The target is an NFACT RNA-binding domain-containing protein from Phycodnaviridae, possibly a single domain of it.

Target sequence: MKTYISRDGIQIKVGENAKENDSLTLSSYPREWWMHVDGGPGSHVIICHEENTIPKETKRDAALLAIHHSKSSSAKVVRVNLVRVDQVIKDERIKNHGQVYLDGEVMQLVVFPNKERARLDRFLS

Starting binder sequence: SRSERQEALAEAYEARQEEAHREGRPEGTREAREMLARLKAILDMLDEEPGPEQVRRADAELDEGERALQ

Modelled complex:
Amino acid sequence: MKTYISRDGIQIKVGENAKENDSLTLSSYPREWWMHVDGGPGSHVIICHEENTIPKETKRDAALLAIHHSKSSSAKVVRVNLVRVDQVIKDERIKNHGQVYLDGEVMQLVVFPNKERARLDRFLS
Amino acid sequence: SRSERQEALAEAYEARQEEAHREGRPEGTREAREMLARLKAILDMLDEEPGPEQVRRADAELDEGERALQ
Repeated sequence: MKTYISRDGIQIKVGENAKENDSLTLSSYPREWWMHVDGGPGSHVIICHEENTIPKETKRDAALLAIHHSKSSSAKVVRVNLVRVDQVIKDERIKNHGQVYLDGEVMQLVVFPNKERARLDRFLS
Repeated sequence: SRSERQEALAEAYEARQEEAHREGRPEGTREAREMLARLKAILDMLDEEPGPEQVRRADAELDEGERALQ
């Protein structure tokens, strides 16, 4: 598991495999935020922030980390799903580790990873 | 430039999505998400050496998106 601190000082947690993604998501507080790239495999990302508004820099940091830890990391444009942790459903019938359903309202971000290289470099130094 | 317009549209629709979510308007959130999906589809199309018709379609979609924000 990787842990990062956003530009706003907020903790961001990233699972590094399917089993770790499950345990991270299931053990996170219900009011925390969850991100995952849309349309492909990738890490579960938890923003350790329970308020209704996520600071802008934290959203961008977390989205870019979600893309970096995904199969979409080389894409020119990526959609990232954003929900509360309690909207992430791991039904017992879902046998594949890391696979979940999203319940309720799903927000999305559109990210241009090539234009965010400097932001990513801050985490990878 | 087309790239700058695309980024501005993405930011504007994300802001609309957040506003609709805060106000409990799920139709507005879904509409904004659909616009973001259309924008991504255009960008994917343009990444594959677009012909003149594809470029015209992309420009028309950007114009439409900007008008929808007014």

The site centres on a target strand running from Met107 to Val110, with Val77 and Phe112 in nearby loops and basic side chains at Lys56, Lys59, Lys76, Arg79 and Lys115. The 70-residue minibinder meets it with two helices. All structures and binding effects are computed predictions, not measurements. Each mutant is made from and compared with the running best, initially the starting design. Residues belong to the binder unless assigned to the target.

## Mutant 1: E18Q

Glu18, in helix 1, forms a salt bridge with target Lys59. The E18Q change decreases predicted affinity. No reliable pose emerges, but glutamine keeps the shape and removes the charge, which suggests that the charge matters.

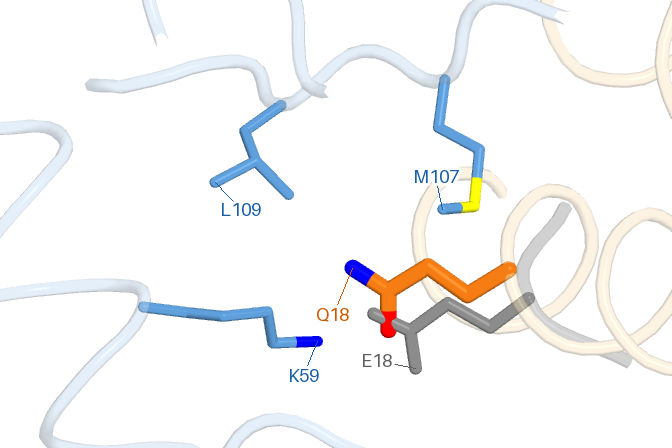
E18Q laid onto the earlier pose, with the old side chain gray, the new one orange, and target Lys59, Met107 and Leu109 blue. In every panel, a dashed line is a polar contact in that particular model; the discussion ignores those that don't recur across predictions.

## Mutant 2: E11Y and D44L

Glu11 in helix 1 pairs with target Lys56, while Asp44 in helix 2 grazes target Val77. With both replacements in place, predicted binding falls and the pose is uncertain. Losing acids beside a basic surface may be responsible, though neither replacement is isolated.

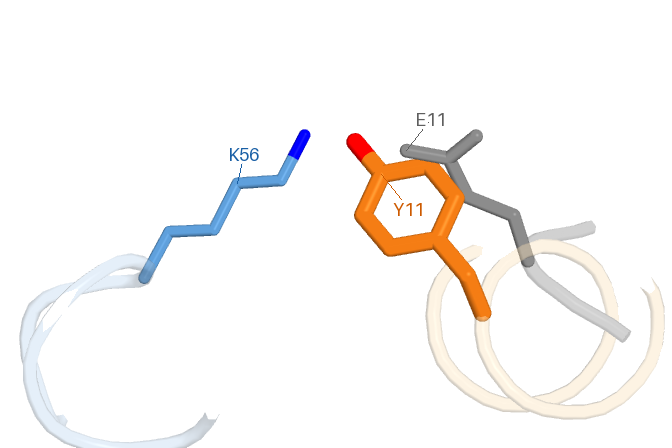
E11Y laid onto the earlier pose, beside target Lys56.

## Mutant 3: Q6V

Gln6, in helix 1, only brushes target Phe112. The prediction marks Q6V as probably a far better binder, and it becomes the running best. Val6 makes no lasting target contact, and Ser3 loses its hydrogen bond to target Lys115, so the contacts do not explain the gain.

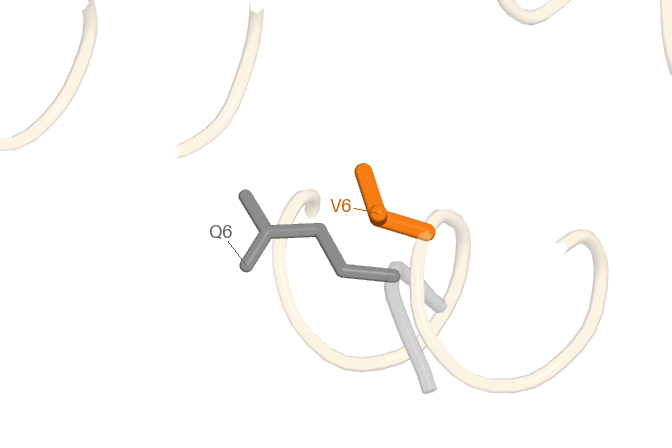
Q6V, with no target residue near enough to draw.

## Mutant 4: R33D and L36M

In helix 2, Arg33 hydrogen-bonds to the backbone of target Val106 and rests against target Gln108, while Leu36 contacts target Gln108 and Val110. Together the changes sharply decrease predicted affinity, leaving no dependable pose. Aspartate cannot donate arginine's hydrogen bond, a plausible cause, although methionine may contribute.

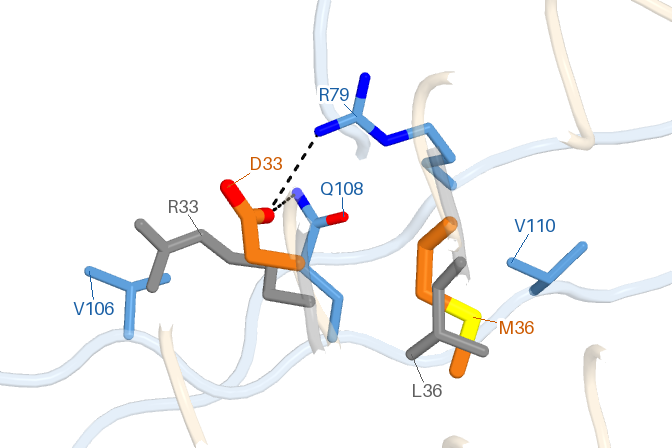
R33D and L36M with target Arg79, Val106, Gln108 and Val110.

## Mutant 5: E7R and Q17F

In helix 1, Glu7 lies against target Phe112 and forms a salt bridge with target Lys115. Gln17 contacts target Met107 and Gln108, hydrogen-bonding to the latter's backbone. With both replacements in place, modelled binding falls steeply and the pose is unresolved. Arginine may repel the lysine, and the phenylalanine ring cannot supply the hydrogen bond.

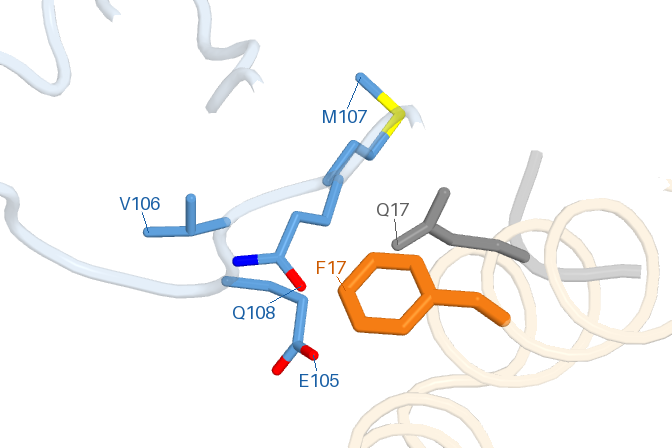
Q17F with target Glu105, Val106, Met107 and Gln108.

## Mutant 6: E7L

Here Glu7, the partner of target Phe112 and Lys115, is replaced alone. E7L is predicted to give a far worse binder, with no reliable placement. Leucine offers nonpolar surface but cannot pair with lysine, so the salt bridge appears important.

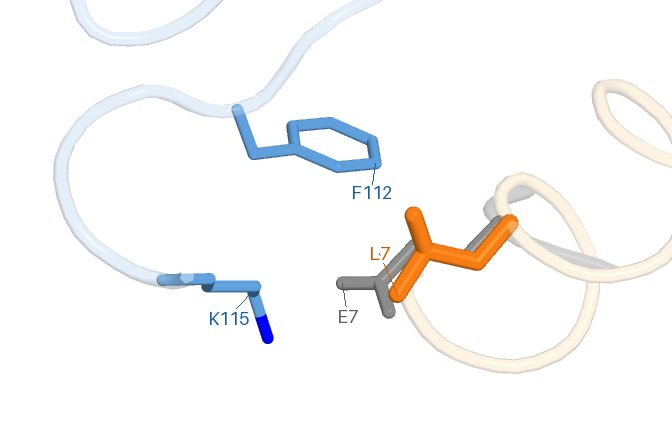
E7L with target Phe112 and Lys115.

## Mutant 7: R33L and K40D

Arg33 bonds to the target backbone at Val106, and Lys40, further along helix 2, lies against target Val77 and Arg79. The paired change greatly decreases computed affinity, and no clear pose results. Loss of the hydrogen bond, or a short carboxylate beside the target's valine, could account for this.

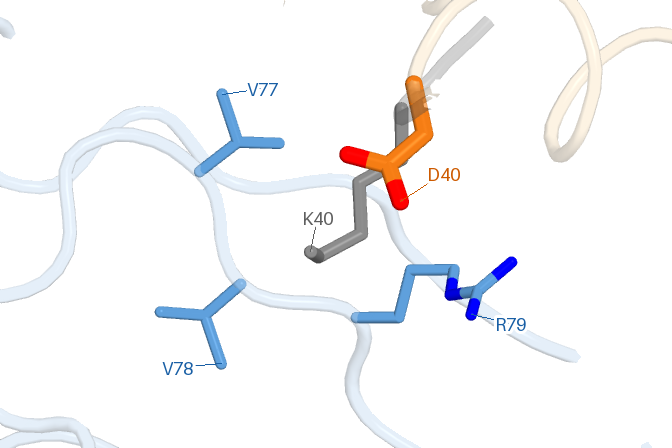
K40D with target Val77, Val78 and Arg79.

## Mutant 8: A10L and L43A

Ala10 in helix 1 scarcely reaches target Val110, while Leu43 in helix 2 contacts target Val77 and Phe112. With both replacements in place, predicted binding rises, and they join Q6V in the running best.

Leu10 now packs against target Val110 and Phe112, and Ala43 keeps both its neighbours. Lys40 gains contact with target Val110 as Leu36 loses it, and His21 loses a hydrogen bond to target Glu105. The pair probably redistributes bulk to fit the hydrophobic patch better.

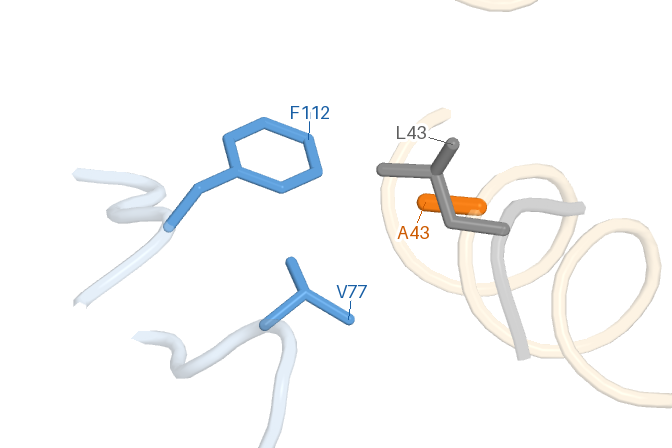
L43A with target Val77 and Phe112.

## Mutant 9: L36Q

Leu36 now only skims target Gln108 and Val110. The prediction marks L36Q as probably a far worse binder. Gln36 hydrogen-bonds to the backbone of target Gln108, Glu14 pairs with target Lys59, and His21 regains target Glu105. However, Glu14 loses its bond to the backbone of target Val110, and Pro26 leaves target Glu105. The added polar contacts apparently fail to repay this rearrangement.

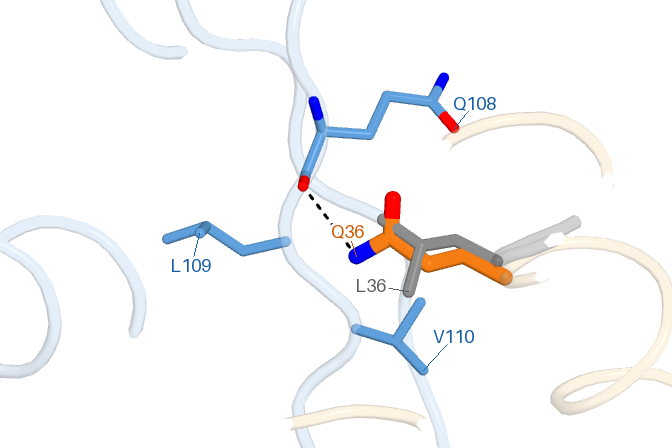
L36Q with target Gln108, Leu109 and Val110.

## Mutant 10: L10W and K40A

Leu10 covers target Val110 and Phe112, and Lys40 touches target Val77, Arg79 and Val110. The two changes strongly decrease predicted affinity. Trp10 keeps leucine's partners and adds target Val77, while Ala40 retains only target Arg79. The indole may crowd the patch, but this mutant cannot separate the two effects.

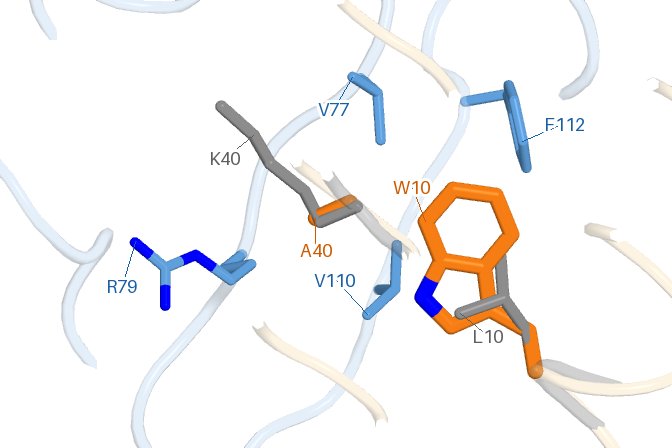
L10W and K40A with target Val77, Arg79, Val110 and Phe112.

## Mutant 11: L10Y

Leu10, seated against target Val110 and Phe112, becomes tyrosine. With L10Y in place, expected binding falls sharply and the pose is uncertain. A rigid ring with a polar tip probably fits this nonpolar space less well.

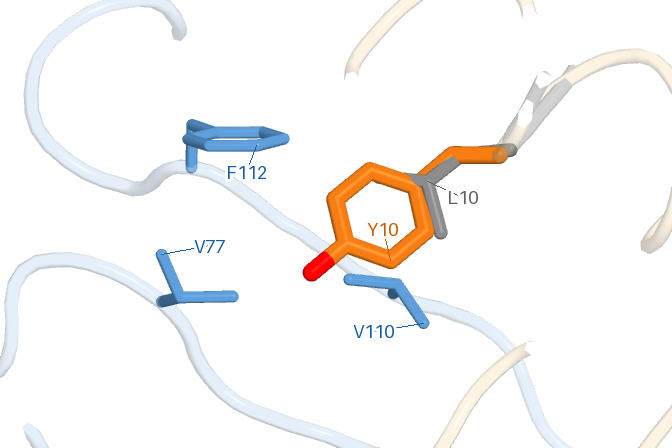
L10Y with target Val77, Val110 and Phe112.

## Mutant 12: S3A and D47E

Ser3 in helix 1 has no persistent target contact, whereas Asp47 in helix 2 packs and pairs with target Lys76. The mutant is predicted to be a far worse binder. Ala3 remains unengaged and Glu47 keeps both interactions, so the contacts leave the loss unexplained.

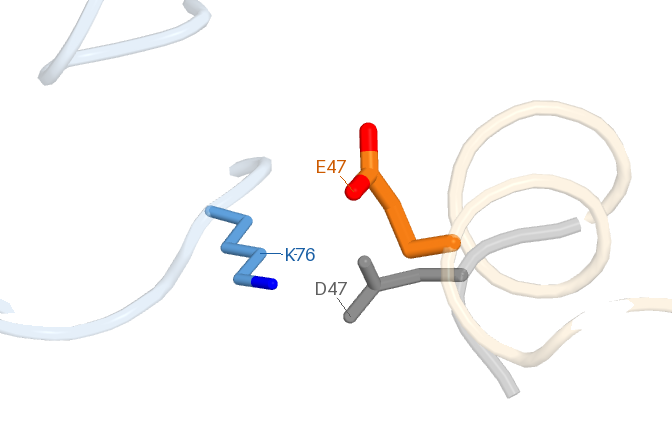
D47E with target Lys76.

## Mutant 13: E7D

Glu7 rests against target Phe112 and Lys115 and pairs with the lysine. The E7D change decreases predicted affinity. Asp7 keeps the salt bridge but loses the packing, while Thr29 gains contact with target Glu105. The penalty is milder than for E7L, suggesting that charge matters most and that reach also helps.

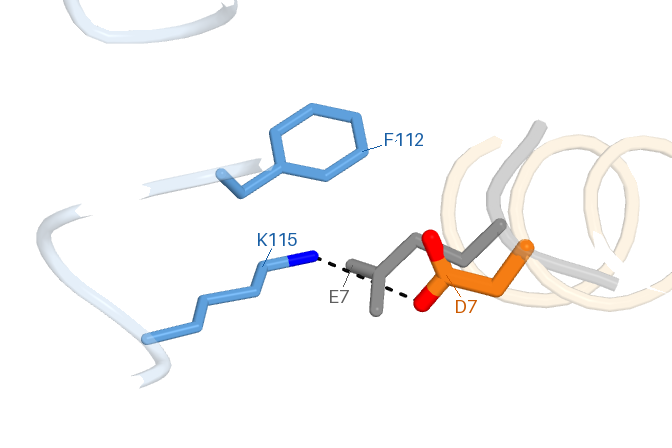
E7D with target Phe112 and Lys115.

## Mutant 14: L10W

Tryptophan now replaces Leu10, the neighbour of target Val110 and Phe112, with Lys40 retained. With L10W in place, modelled binding falls steeply and no trustworthy pose remains. This replacement alone is thus enough for a large loss, consistent with aromatic rings being too bulky here.

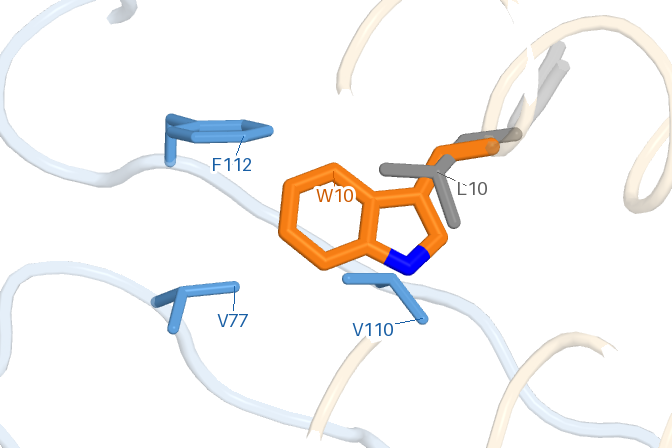
L10W with target Val77, Val110 and Phe112.

## Mutant 15: Q17S and D47Y

Gln17 touches target Met107 and bonds to the backbone of target Gln108, while Asp47 pairs with target Lys76. The prediction indicates a far worse binder, without a settled pose. Serine is probably too short for the bond, and tyrosine cannot form the salt bridge; either could contribute.

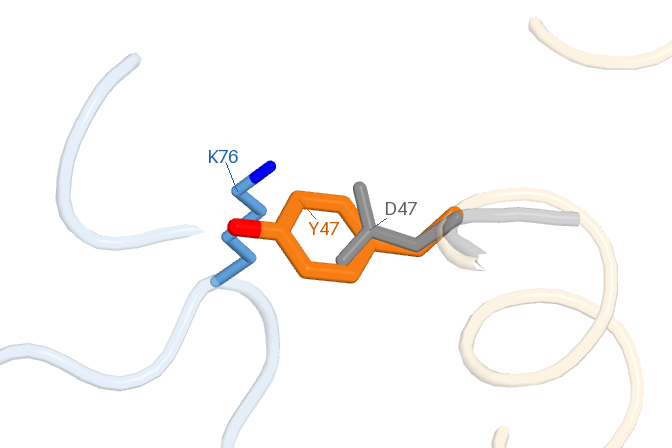
D47Y laid onto the earlier pose, beside target Lys76.

## Mutant 16: Q17F

Gln17, which engages target Met107 and the backbone of target Gln108, is replaced alone. The Q17F change greatly decreases predicted affinity. The pose is unreliable, but added hydrophobic surface seems a poor substitute for the amide's hydrogen bond.

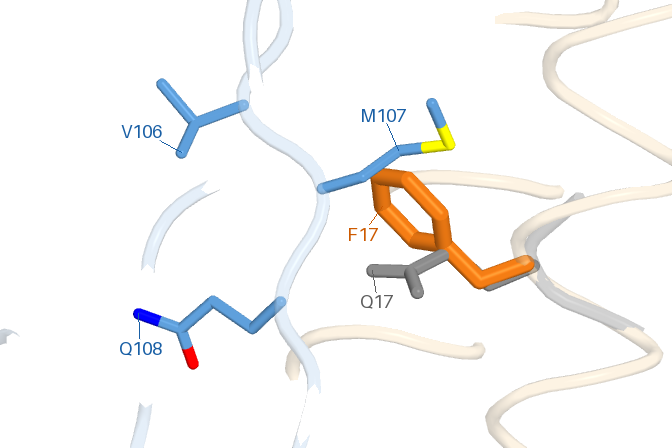
Q17F laid onto the earlier pose, with target Val106, Met107 and Gln108.

## Mutant 17: E14Q and K40A

Glu14 in helix 1 contacts target Leu109 and bonds to the backbone of target Val110. Lys40 lies against target Val77, Arg79 and Val110. With both replacements in place, predicted binding rises, and both enter the running best.

Gln14 preserves glutamate's interactions, and Ala40 retains target Arg79 and Val110. Asp44 now meets target Val77, while Glu7 leaves target Phe112. A neutral amide may suit the backbone better, and removing lysine may ease repulsion from target Arg79, but neither is tested alone.

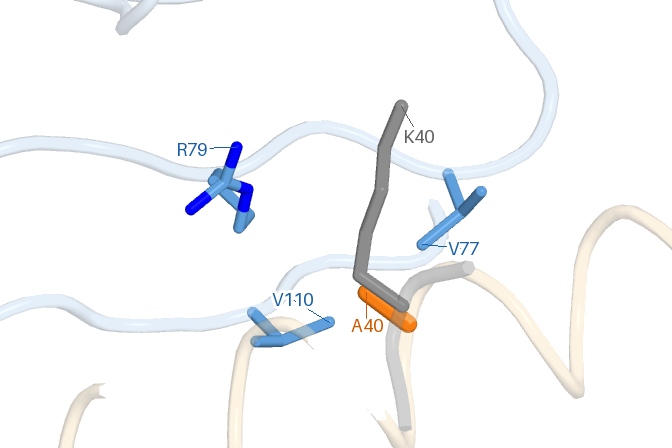
K40A with target Val77, Arg79 and Val110.

## The final design

The best design overall carries Q6V, A10L, E14Q, K40A and L43A. It is predicted to bind far better than the start, with a confidently modelled interface.

Final sequence: SRSERVEALLEAYQARQEEAHREGRPEGTREAREMLARLAAIADMLDEEPGPEQVRRADAELDEGERALQ

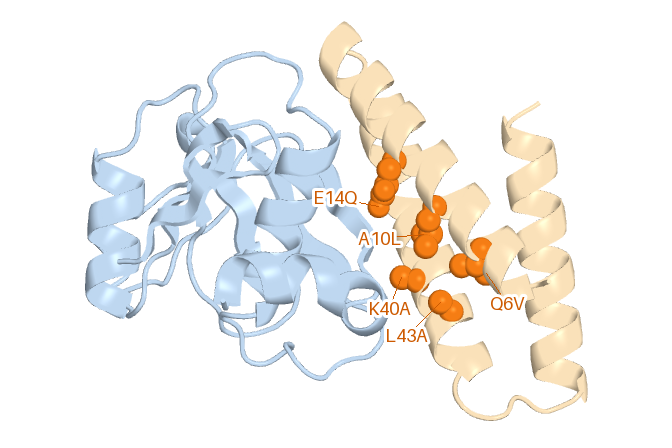
The final complex, with the target pale blue, the binder pale orange, and side chains that differ from the start as orange spheres.

## What the target wants

Along the target strand, the predictions favor side chains that hydrogen-bond to its backbone: Gln14, Gln17 and Arg33 meet target Val110, Gln108 and Val106, respectively. They also favor acids facing lysines, with Glu7, Glu18 and Asp47 opposite target Lys115, Lys59 and Lys76. The evidence for positions 14, 33 and 47 comes only from paired replacements.

Over target Val110 and Phe112, the favored combination is a medium aliphatic Leu10 with small alanines at 40 and 43. Valine is preferred to glutamine at position 6, although no contact explains why. The predictions argue against aromatic rings at 10 or 17, glutamine at 36, a shorter acid at 7, and loss of charge at 7 or 18.